# Reading a helical binding surface on a NUDIX hydrolase

Q: What chemical problem does this site pose?

A: The target is a NUDIX hydrolase from Rhizobiaceae, a member of a family known for cleaving nucleoside diphosphates linked to other groups. The chosen site joins two kinds of surface. One is a greasy stretch of helix, lined with leucine, alanine and phenylalanine. The other is a set of strands and loops where aromatic residues sit beside charged and polar ones. A binder has to bury oil against oil while giving the charges suitable partners. Everything below is computed, structures and outcomes alike: a structure prediction model's interface score, not a laboratory assay, settles each verdict.

Target sequence: MPKQTRTYLGRLASATEQLFRGEAIEQFAAICYRKFGDNAVQVLLITSRESGRWIVPKGWPIAKLAPHQVAEREAWEEAGVKGKAKKRPFGFYTYIKTRADGERVPSIVQVHLLEAREIDENFPEQKQRSSQWLPPLEAAVFVREPELKSLLGKVERTVLKPPKV

Starting binder sequence: SEEIRRLKRKSSMLATFVMDLKEKVEEMEEALGGGVEILPQDELKAAEDLLKEIKKSEDLEEIRRMLKDAFEKVRELIRIAMEAEAAM

Computed backbone of the complex, before any changes:
Amino acid sequence: MPKQTRTYLGRLASATEQLFRGEAIEQFAAICYRKFGDNAVQVLLITSRESGRWIVPKGWPIAKLAPHQVAEREAWEEAGVKGKAKKRPFGFYTYIKTRADGERVPSIVQVHLLEAREIDENFPEQKQRSSQWLPPLEAAVFVREPELKSLLGKVERTVLKPPKV
Amino acid sequence: SEEIRRLKRKSSMLATFVMDLKEKVEEMEEALGGGVEILPQDELKAAEDLLKEIKKSEDLEEIRRMLKDAFEKVRELIRIAMEAEAAM
């Protein structure tokens, strides 16, 4: 069984069961990106307030907001990014969240792409987090979650049209 | 309605998992040279249709039944994809 949890399909199967049984918390995230002409893309990473690890903006479900609207809200609150998130999910990743009491809980994070239209240094969590903009493959080195590394690896080809051959 | 909202959130995330499954399976089919359909298309469609109907429903028992059925179908679809991957 260890090989199943190492594969993408194995992790998808595990996440499906955790979701069905109510064993995982559910969150929504933004991969915020910006384009430089037709050839270059950067994505945003921020530090987690709890662990200092590099992550993407994410948060809990918010009543009366659709998932992509939660991603937009969190991008603003945590990173000072304003932009439009795509309604269609980009994918998901999982991680183990350690609560204040030390309890370890699986988390399923649904991810939406968000094109940054404005970046403002004056935002709610400005004093609590560091941030950096990186090419997507470099960003993938900094995050720990395998599925998030994979999603970051897809960003460039998703947001830049390939040239006609 | 809090319970309906919770179940619809689960349904939305399950729909994301179906999208990811389809993407992964398409990569596998391409690696096999194309012309192969790994997933039974009728069962895939049935799962997708259930998830669409859950979005429209406001009947808690109907949502519970449809969501349980959708999970069972998705579990089987993932199992089929995993067996195909193992054979590669």

Q: How does the starting binder meet this surface?

A: The binder is a small helical protein that uses helices 1 and 3. On helix 1, F17 reaches target residues L12, A15, T16, L19, F92 and I108, while M13 covers L19, E26, F28 and Q110. On helix 3, I78 packs against L12 and A13, and R75 forms a salt bridge with E17. This design is the first template; an edited design replaces it only when the calculation ranks it higher.

## Helix 3 and the middle of helix 1

Q: What happens when three helix 3 residues change together, K68→Y, R75→K and M82→Q?

A: This step is a predicted loss, and the template stays as it was. Y68 packs on the target's F20, which K68 only grazes, and K75 keeps the salt bridge with E17. Q82 still touches the target's L9 but gives up Q4. A polar amide probably suits greasy L9 less well than methionine does, though the three edits can't be separated.

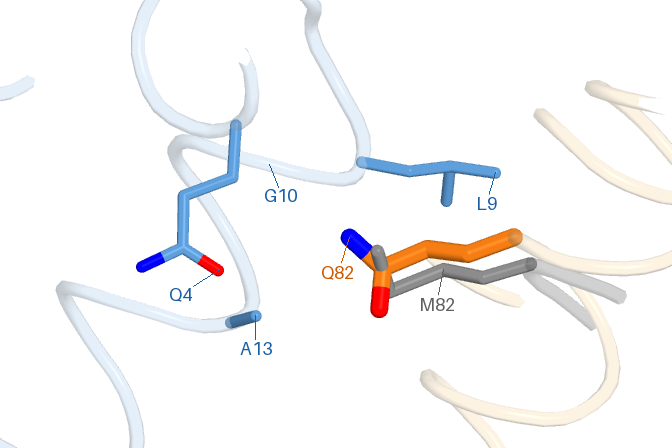
Close-up of M82→Q near target residues Q4, L9, G10 and A13, with the old side chain gray, the new one orange and the target blue. Dashes in these pictures mark polar contacts in a single prediction; the description keeps to bonds found in a majority of the models.

Q: On helix 1, what does M13→T do by itself?

A: Predicted affinity is lower, so M13 remains. The methionine spans L19, E26, F28 and Q110 on the target. The threonine keeps L19 and gains an H-bond to E26, but its packing on the other three is gone. The likely reason is size: in this template, a short side chain leaves more of the surface uncovered.

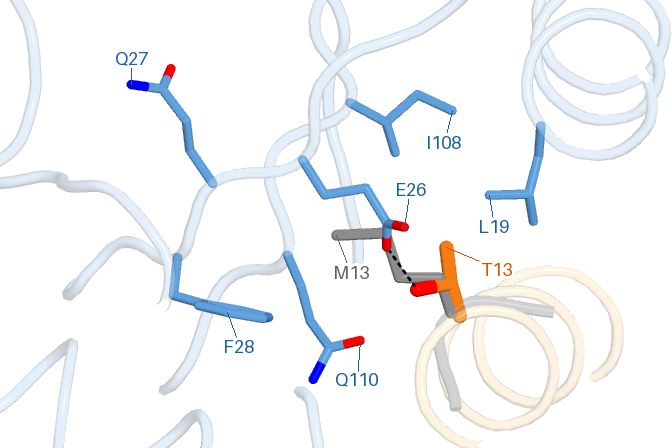
Close-up of M13→T with target residues L19, E26, Q27, F28, I108 and Q110.

## The strand edge beside helix 1

Q: What follows from T16→V and M19→R on helix 1, made together with K55→E on helix 2?

A: The calculation favors this set, and all three edits enter the template. V16 keeps its packing on the target's P89 and G91 and adds F92, at the cost of T16's H-bond to Q110. R19 packs on R88 and H-bonds to the backbone of P89 and F90, where M19 made only light contact. Those polar contacts may outweigh the like charge of R88 nearby. Residue 55 has no steady target contact before or after, and the gain belongs to the set.

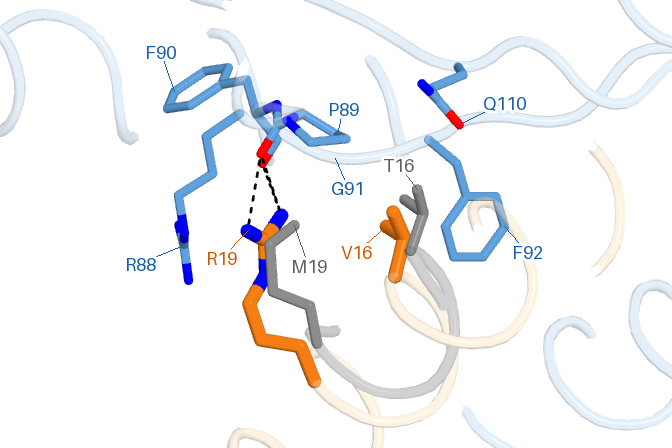
Close-up of T16→V and M19→R with target residues R88, P89, F90, G91, F92 and Q110.

## The greasy groove and its rim

Q: What does M82→V, a lone edit on helix 3, change?

A: Almost nothing: predicted affinity is about level, and the template keeps M82. Both side chains pack on the target's L9. Both are also nonpolar, which plausibly explains why the exchange is tolerated.

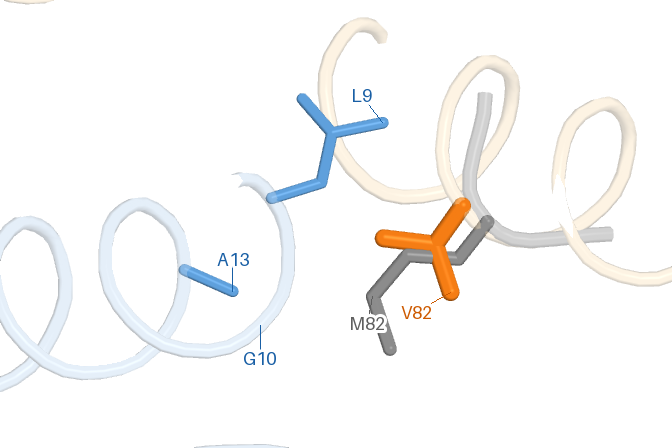
Close-up of M82→V with target residues L9, G10 and A13.

Q: Three helix 1 positions change next: K10→N, M13→V and D20→V. How does the set fare?

A: It brings a large predicted loss and is not carried forward. K10's H-bond to the backbone of the target's L19 disappears, leaving N10 merely packed on that residue. V13 keeps L19 but loses E26 and I108. V20 trades D20's H-bond to Y8 for packing on Y8 and L12, and keeps F92. Lost polar contacts and a shorter residue 13 may both contribute, but the set can't say which matters more.

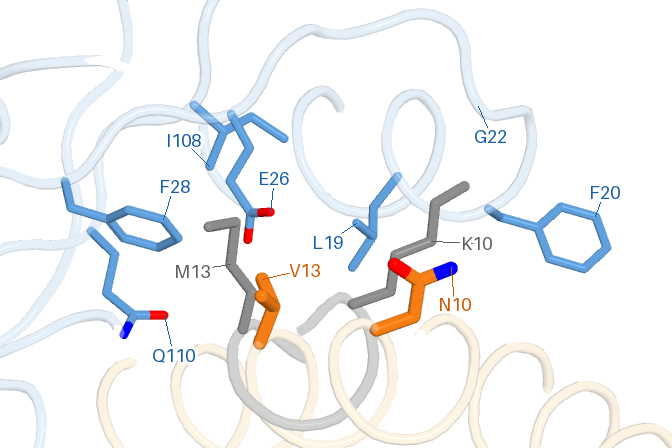
Close-up of M13→V and K10→N with target residues L19, F20, G22, E26, F28, I108 and Q110.

Q: What if four helix 1 residues change at once, S12→N, F17→V, D20→W and L21→M?

A: The calculation strongly disfavors the combination, and the template is unchanged. F17's six target contacts shrink to one, F92, under V17. W20 gives up the H-bond to Y8 and packs on Y8, L12 and L151. M21 hardly reaches L12, and N12 has no steady contact. The simplest inference is that valine is too small to fill the space of F17, although three other edits share the result.

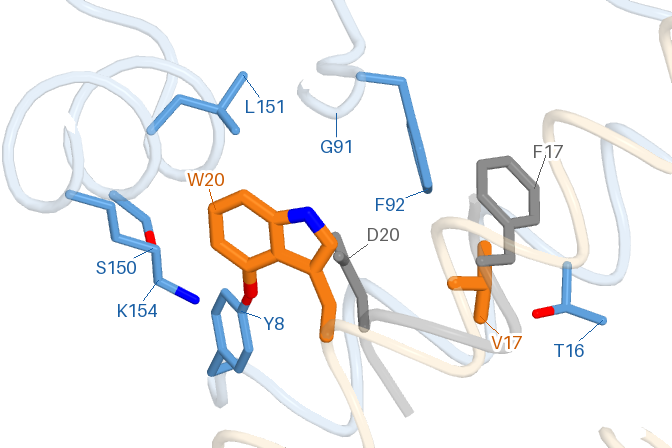
Close-up of F17→V and D20→W with target residues Y8, T16, G91, F92, S150, L151 and K154.

Q: And if F17 becomes larger instead, with F17→W and D20→E on helix 1 plus K68→V and V74→A on helix 3?

A: Predicted affinity is much lower, and none of the four is kept. W17 still touches all six of F17's target residues. E20 keeps the H-bond to Y8 and gains a salt bridge with K154, though it leaves F92. V68 loses its packing on F20, and A74 drops a faint contact with T16. These contacts don't account for so large a drop; tryptophan's extra bulk may strain the pocket, but that is only a guess.

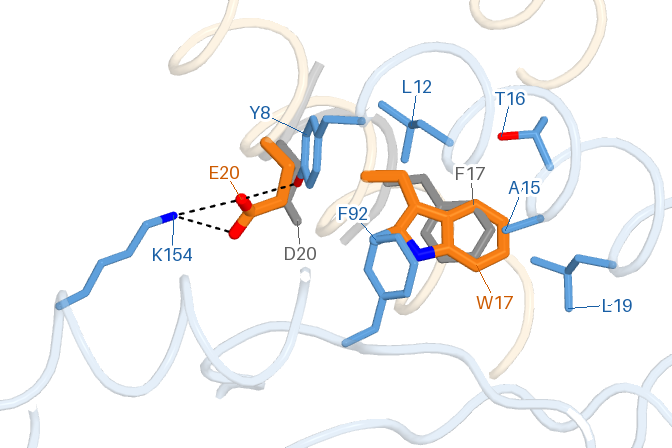
Close-up of F17→W and D20→E with target residues Y8, L12, A15, T16, L19, F92 and K154.

## The outer contacts of helices 1 and 3

Q: How does the interface respond to R9→K on helix 1 with I78→M and E85→Y on helix 3?

A: This step is a steep predicted loss, so the template stands. K9 keeps the positive charge but leaves F28 and P61 for P67 and the backbone of L65. M78 holds the same L12 and A13 contacts as I78, while Y85 abandons the target's L9 for R6. Elsewhere, L21 and K24 lose packing on L12 and L9. Reduced greasy contact is a plausible cause, with no single edit identified.

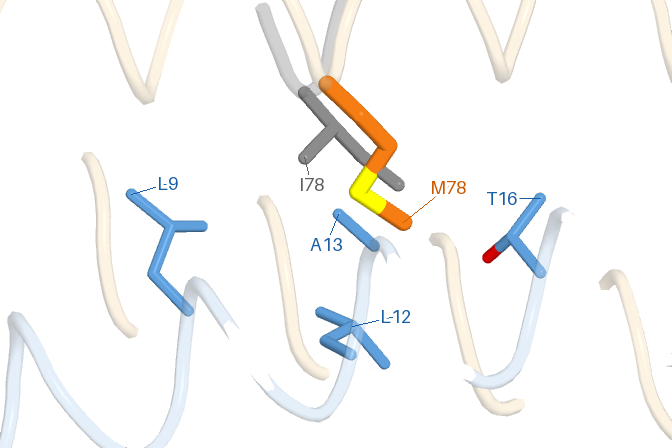
Close-up of I78→M with target residues L9, L12, A13 and T16.

Q: Helix 3 now takes V74→A, I78→V and E85→L. What is the verdict?

A: Predicted affinity barely moves, and the template is retained. V78 keeps A13 but loses L12, and L85 shifts from the target's L9 to T5 and R6. F71 and A81 also give up contacts, on T16 and L9 respectively. With that much packing lost, a flat result is not explained by the contacts.

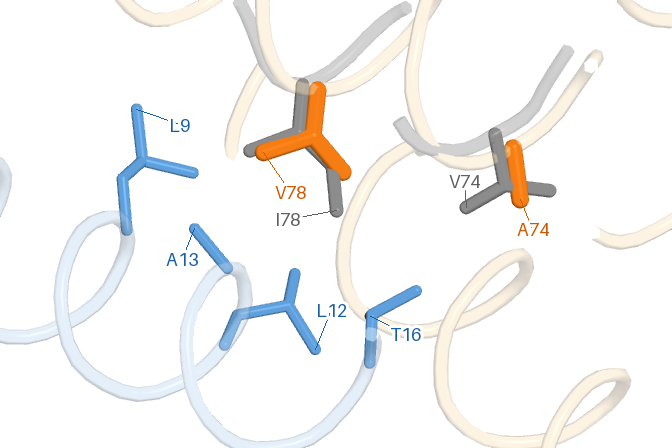
Close-up of I78→V and V74→A with target residues L9, L12, A13 and T16.

## The F17 pocket and its neighbors

Q: What does F17→M do as the only edit?

A: It is disfavored by the calculation, so F17 stays. M17 touches the same six target residues: L12, A15, T16, L19, F92 and I108. The contact list alone therefore can't explain the loss. One inference is that the flat aromatic ring fills this pocket better than a flexible chain.

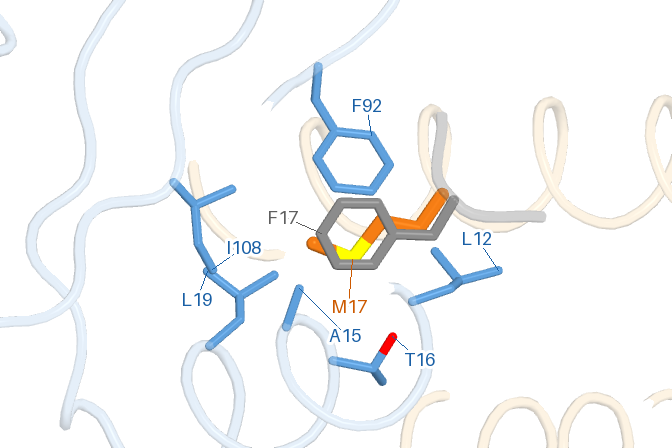
Close-up of F17→M with target residues L12, A15, T16, L19, F92 and I108.

Q: What comes of M13→F and V16→T on helix 1 with E53→K on helix 2?

A: The calculation sees no real difference, and the template keeps its residues. F13 spreads over the target's L19, E26, F28, I108, V109 and Q110, a wider reach than M13 has. T16 holds V16's packing and adds an H-bond to Q110. Against this, R19 loses its H-bonds to the backbone of P89 and F90. Gains and losses may cancel; residue 53 touches nothing steadily in either form.

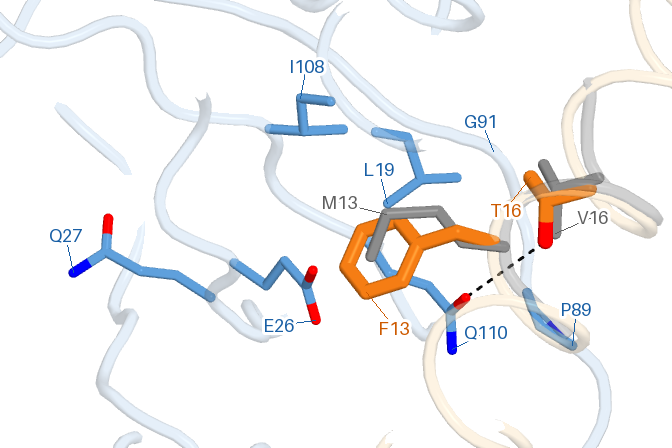
Close-up of M13→F and V16→T with target residues L19, E26, Q27, P89, G91, I108 and Q110.

Q: What happens with R9→L and L21→F on helix 1, and F71→K and I78→M on helix 3?

A: A severe predicted loss follows, and nothing is carried forward. The binder's new L9 only skims E26 and Q110, leaving F28 and P61. F21 moves from L12 to the target's own L9. K71 keeps F20 but loses T16 and L19, while M78 matches I78's contacts. Placing a charged lysine where F71 met greasy residues is a likely cost, but four edits share the blame.

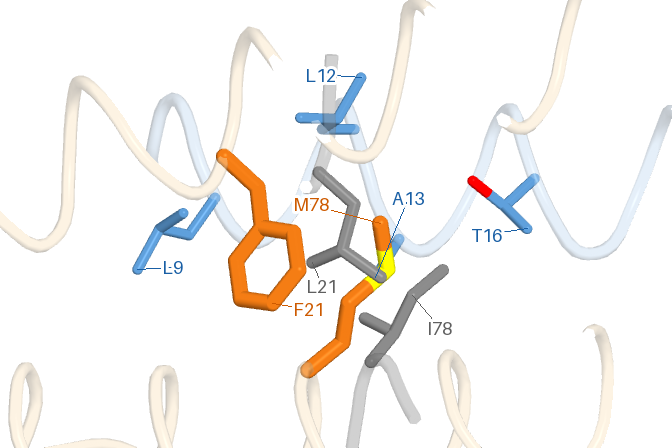
Close-up of I78→M and L21→F with target residues L9, L12, A13 and T16.

## The strip near P89, Q110 and E26

Q: What does S12→E, alone on helix 1, bring?

A: It is a predicted gain, and E12 joins the template. S12 barely reaches the target's Q110, whereas E12 H-bonds to it and packs on P89. A longer, polar side chain plausibly suits this strip better. Because the edit stands alone, the gain can be assigned to it.

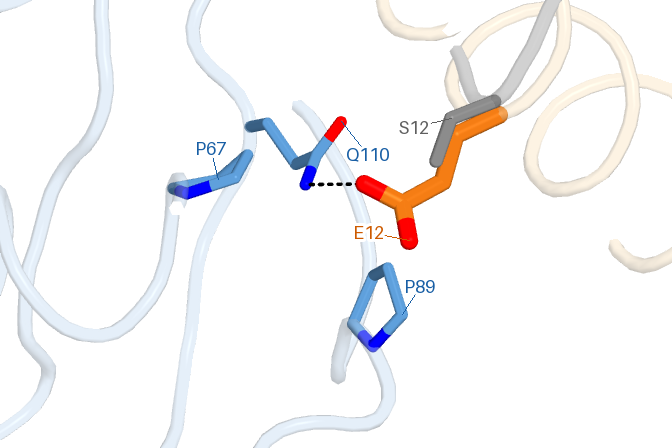
Close-up of S12→E with target residues P67, P89 and Q110.

Q: How do K10→R and F17→M on helix 1 combine with K68→F and F71→M on helix 3?

A: The set is disfavored by the calculation, and the template is untouched. R10 keeps the salt bridge with the target's E26 but loses K10's H-bond to the backbone of L19. M17 again shows F17's full contact list. F68 loses F20 altogether, and M71 retains only F20 from F71's trio of T16, L19 and F20. Weaker packing on the greasy helix is a reasonable inference, and it fits the lone F17→M edit.

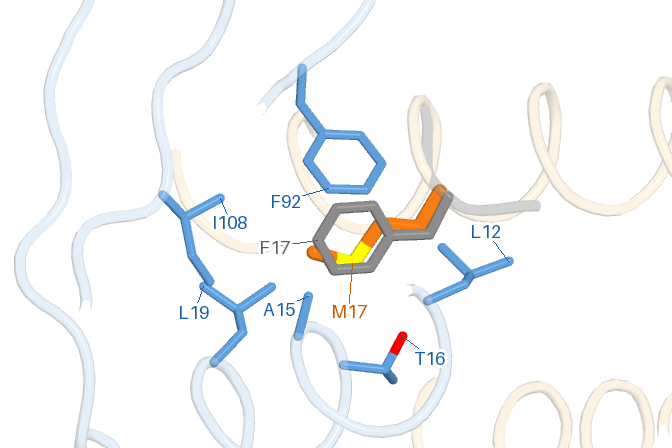
Close-up of F17→M with target residues L12, A15, T16, L19, F92 and I108.

Q: What if three arginines go together: R9→L and R19→Y on helix 1, R75→Y on helix 3?

A: Predicted affinity falls sharply, and all three arginines remain. The binder's L9 swaps F28 for P67. Y19 has no steady contact, so the H-bonds to the backbone of P89 and F90 vanish. Y75 packs on A13 but can't replace the salt bridge with E17. Losing positive charge beside that acid probably hurts, and K10 and E12 lose polar contacts as well.

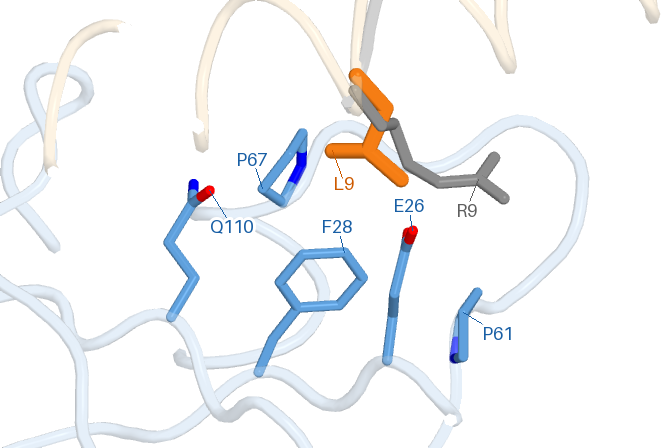
Close-up of R9→L with target residues E26, F28, P61, P67 and Q110.

Q: What do E12→S and R19→M on helix 1, plus L39→I in a loop, do to the template?

A: They give a predicted loss, so E12, R19 and L39 stay. S12 barely reaches Q110 and no longer packs on P89. M19 only brushes the stretch from R88 to G91, without R19's H-bonds. Residue 39 makes no steady contact either way. Fewer polar contacts is the natural inference, and the E12 part agrees with the gain from S12→E alone.

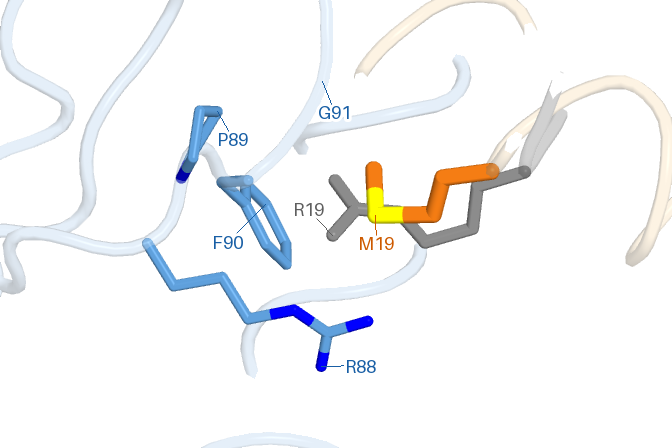
Close-up of R19→M with target residues R88, P89, F90 and G91.

Q: Finally, what happens with M13→T, R19→M and D20→S on helix 1 and E53→Q on helix 2?

A: Predicted affinity is higher, and all four edits are adopted. On paper much is lost: T13 keeps only L19, M19 touches its neighbors lightly, S20 keeps F92 but not Y8, and E12 lets go of P89 and Q110. R9, however, gains a salt bridge with the target's E26 and an H-bond to Q110. That pairing of opposite charges may offset the losses. Residue 53 remains without steady contact, and no single edit earns the credit.

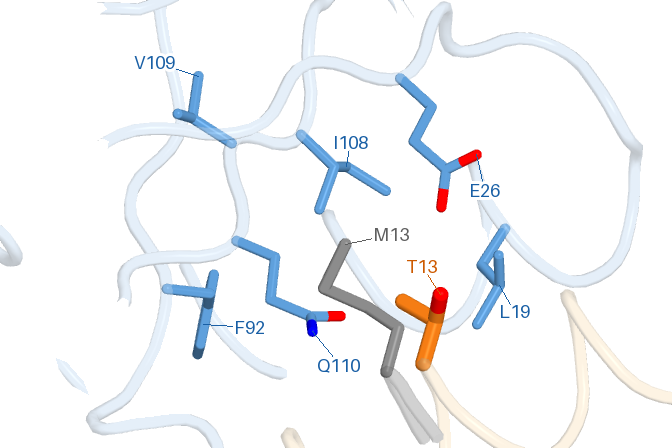
Close-up of M13→T with target residues L19, E26, F92, I108, V109 and Q110.

## The finished interface

Q: Which design does the calculation rank highest?

A: The last template does, with a large predicted gain over the start. It carries S12→E, M13→T, T16→V, D20→S, E53→Q and K55→E, while residue 19 is methionine again.

Final binder sequence: SEEIRRLKRKSETLAVFVMSLKEKVEEMEEALGGGVEILPQDELKAAEDLLKQIEKSEDLEEIRRMLKDAFEKVRELIRIAMEAEAAM

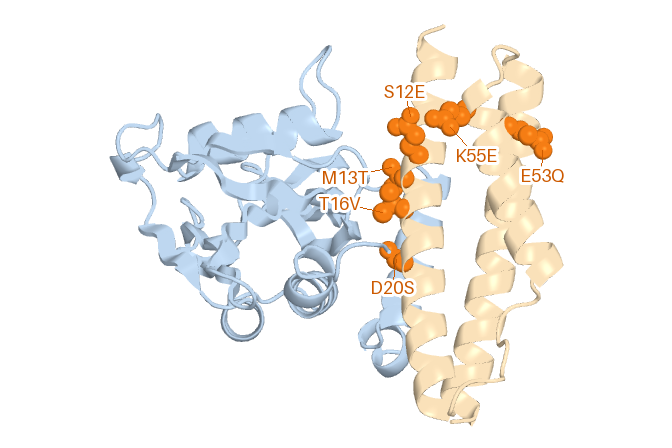
The whole final complex, with the target pale blue, the binder pale orange and the side chains that differ from the start shown as orange spheres.

## What this target wants from a binder

Q: Which positions carry the interface, and what should each one hold?

A: The predictions favor an aromatic residue at 17, and phenylalanine in particular. Methionine loses there even alone, and sets containing valine or tryptophan lose heavily. F71, L21 and I78 complete the greasy face toward the target's L12, L19 and F20. Polar or charged replacements look risky there, although I78→V passes in a neutral set and the evidence at 71 and 21 comes only from mixed sets.

Around that core, charge should match charge. R75 faces E17, E23 faces K154, and R9 faces E26 in the final model. Every set that replaces R9 or R75 loses, though never in isolation. K10 is best left as lysine on similar evidence, since its side chain H-bonds to the backbone of L19.

The strand edge depends more on context. Glutamate at 12 is favored by itself, even though its contacts fade in the final model. Threonine at 13 loses alone but belongs to a later winning set, and residue 19 appears in winning sets as both arginine and methionine. At 20, serine sits in a winning set, while valine, tryptophan and glutamate sit in losing ones. At 82, valine matches methionine.

The main things to avoid, then, are shrinking or overfilling the F17 pocket, putting charge into the greasy face, and removing a salt bridge without a replacement. Contact counts alone are a poor guide: some edits keep every contact and still lose.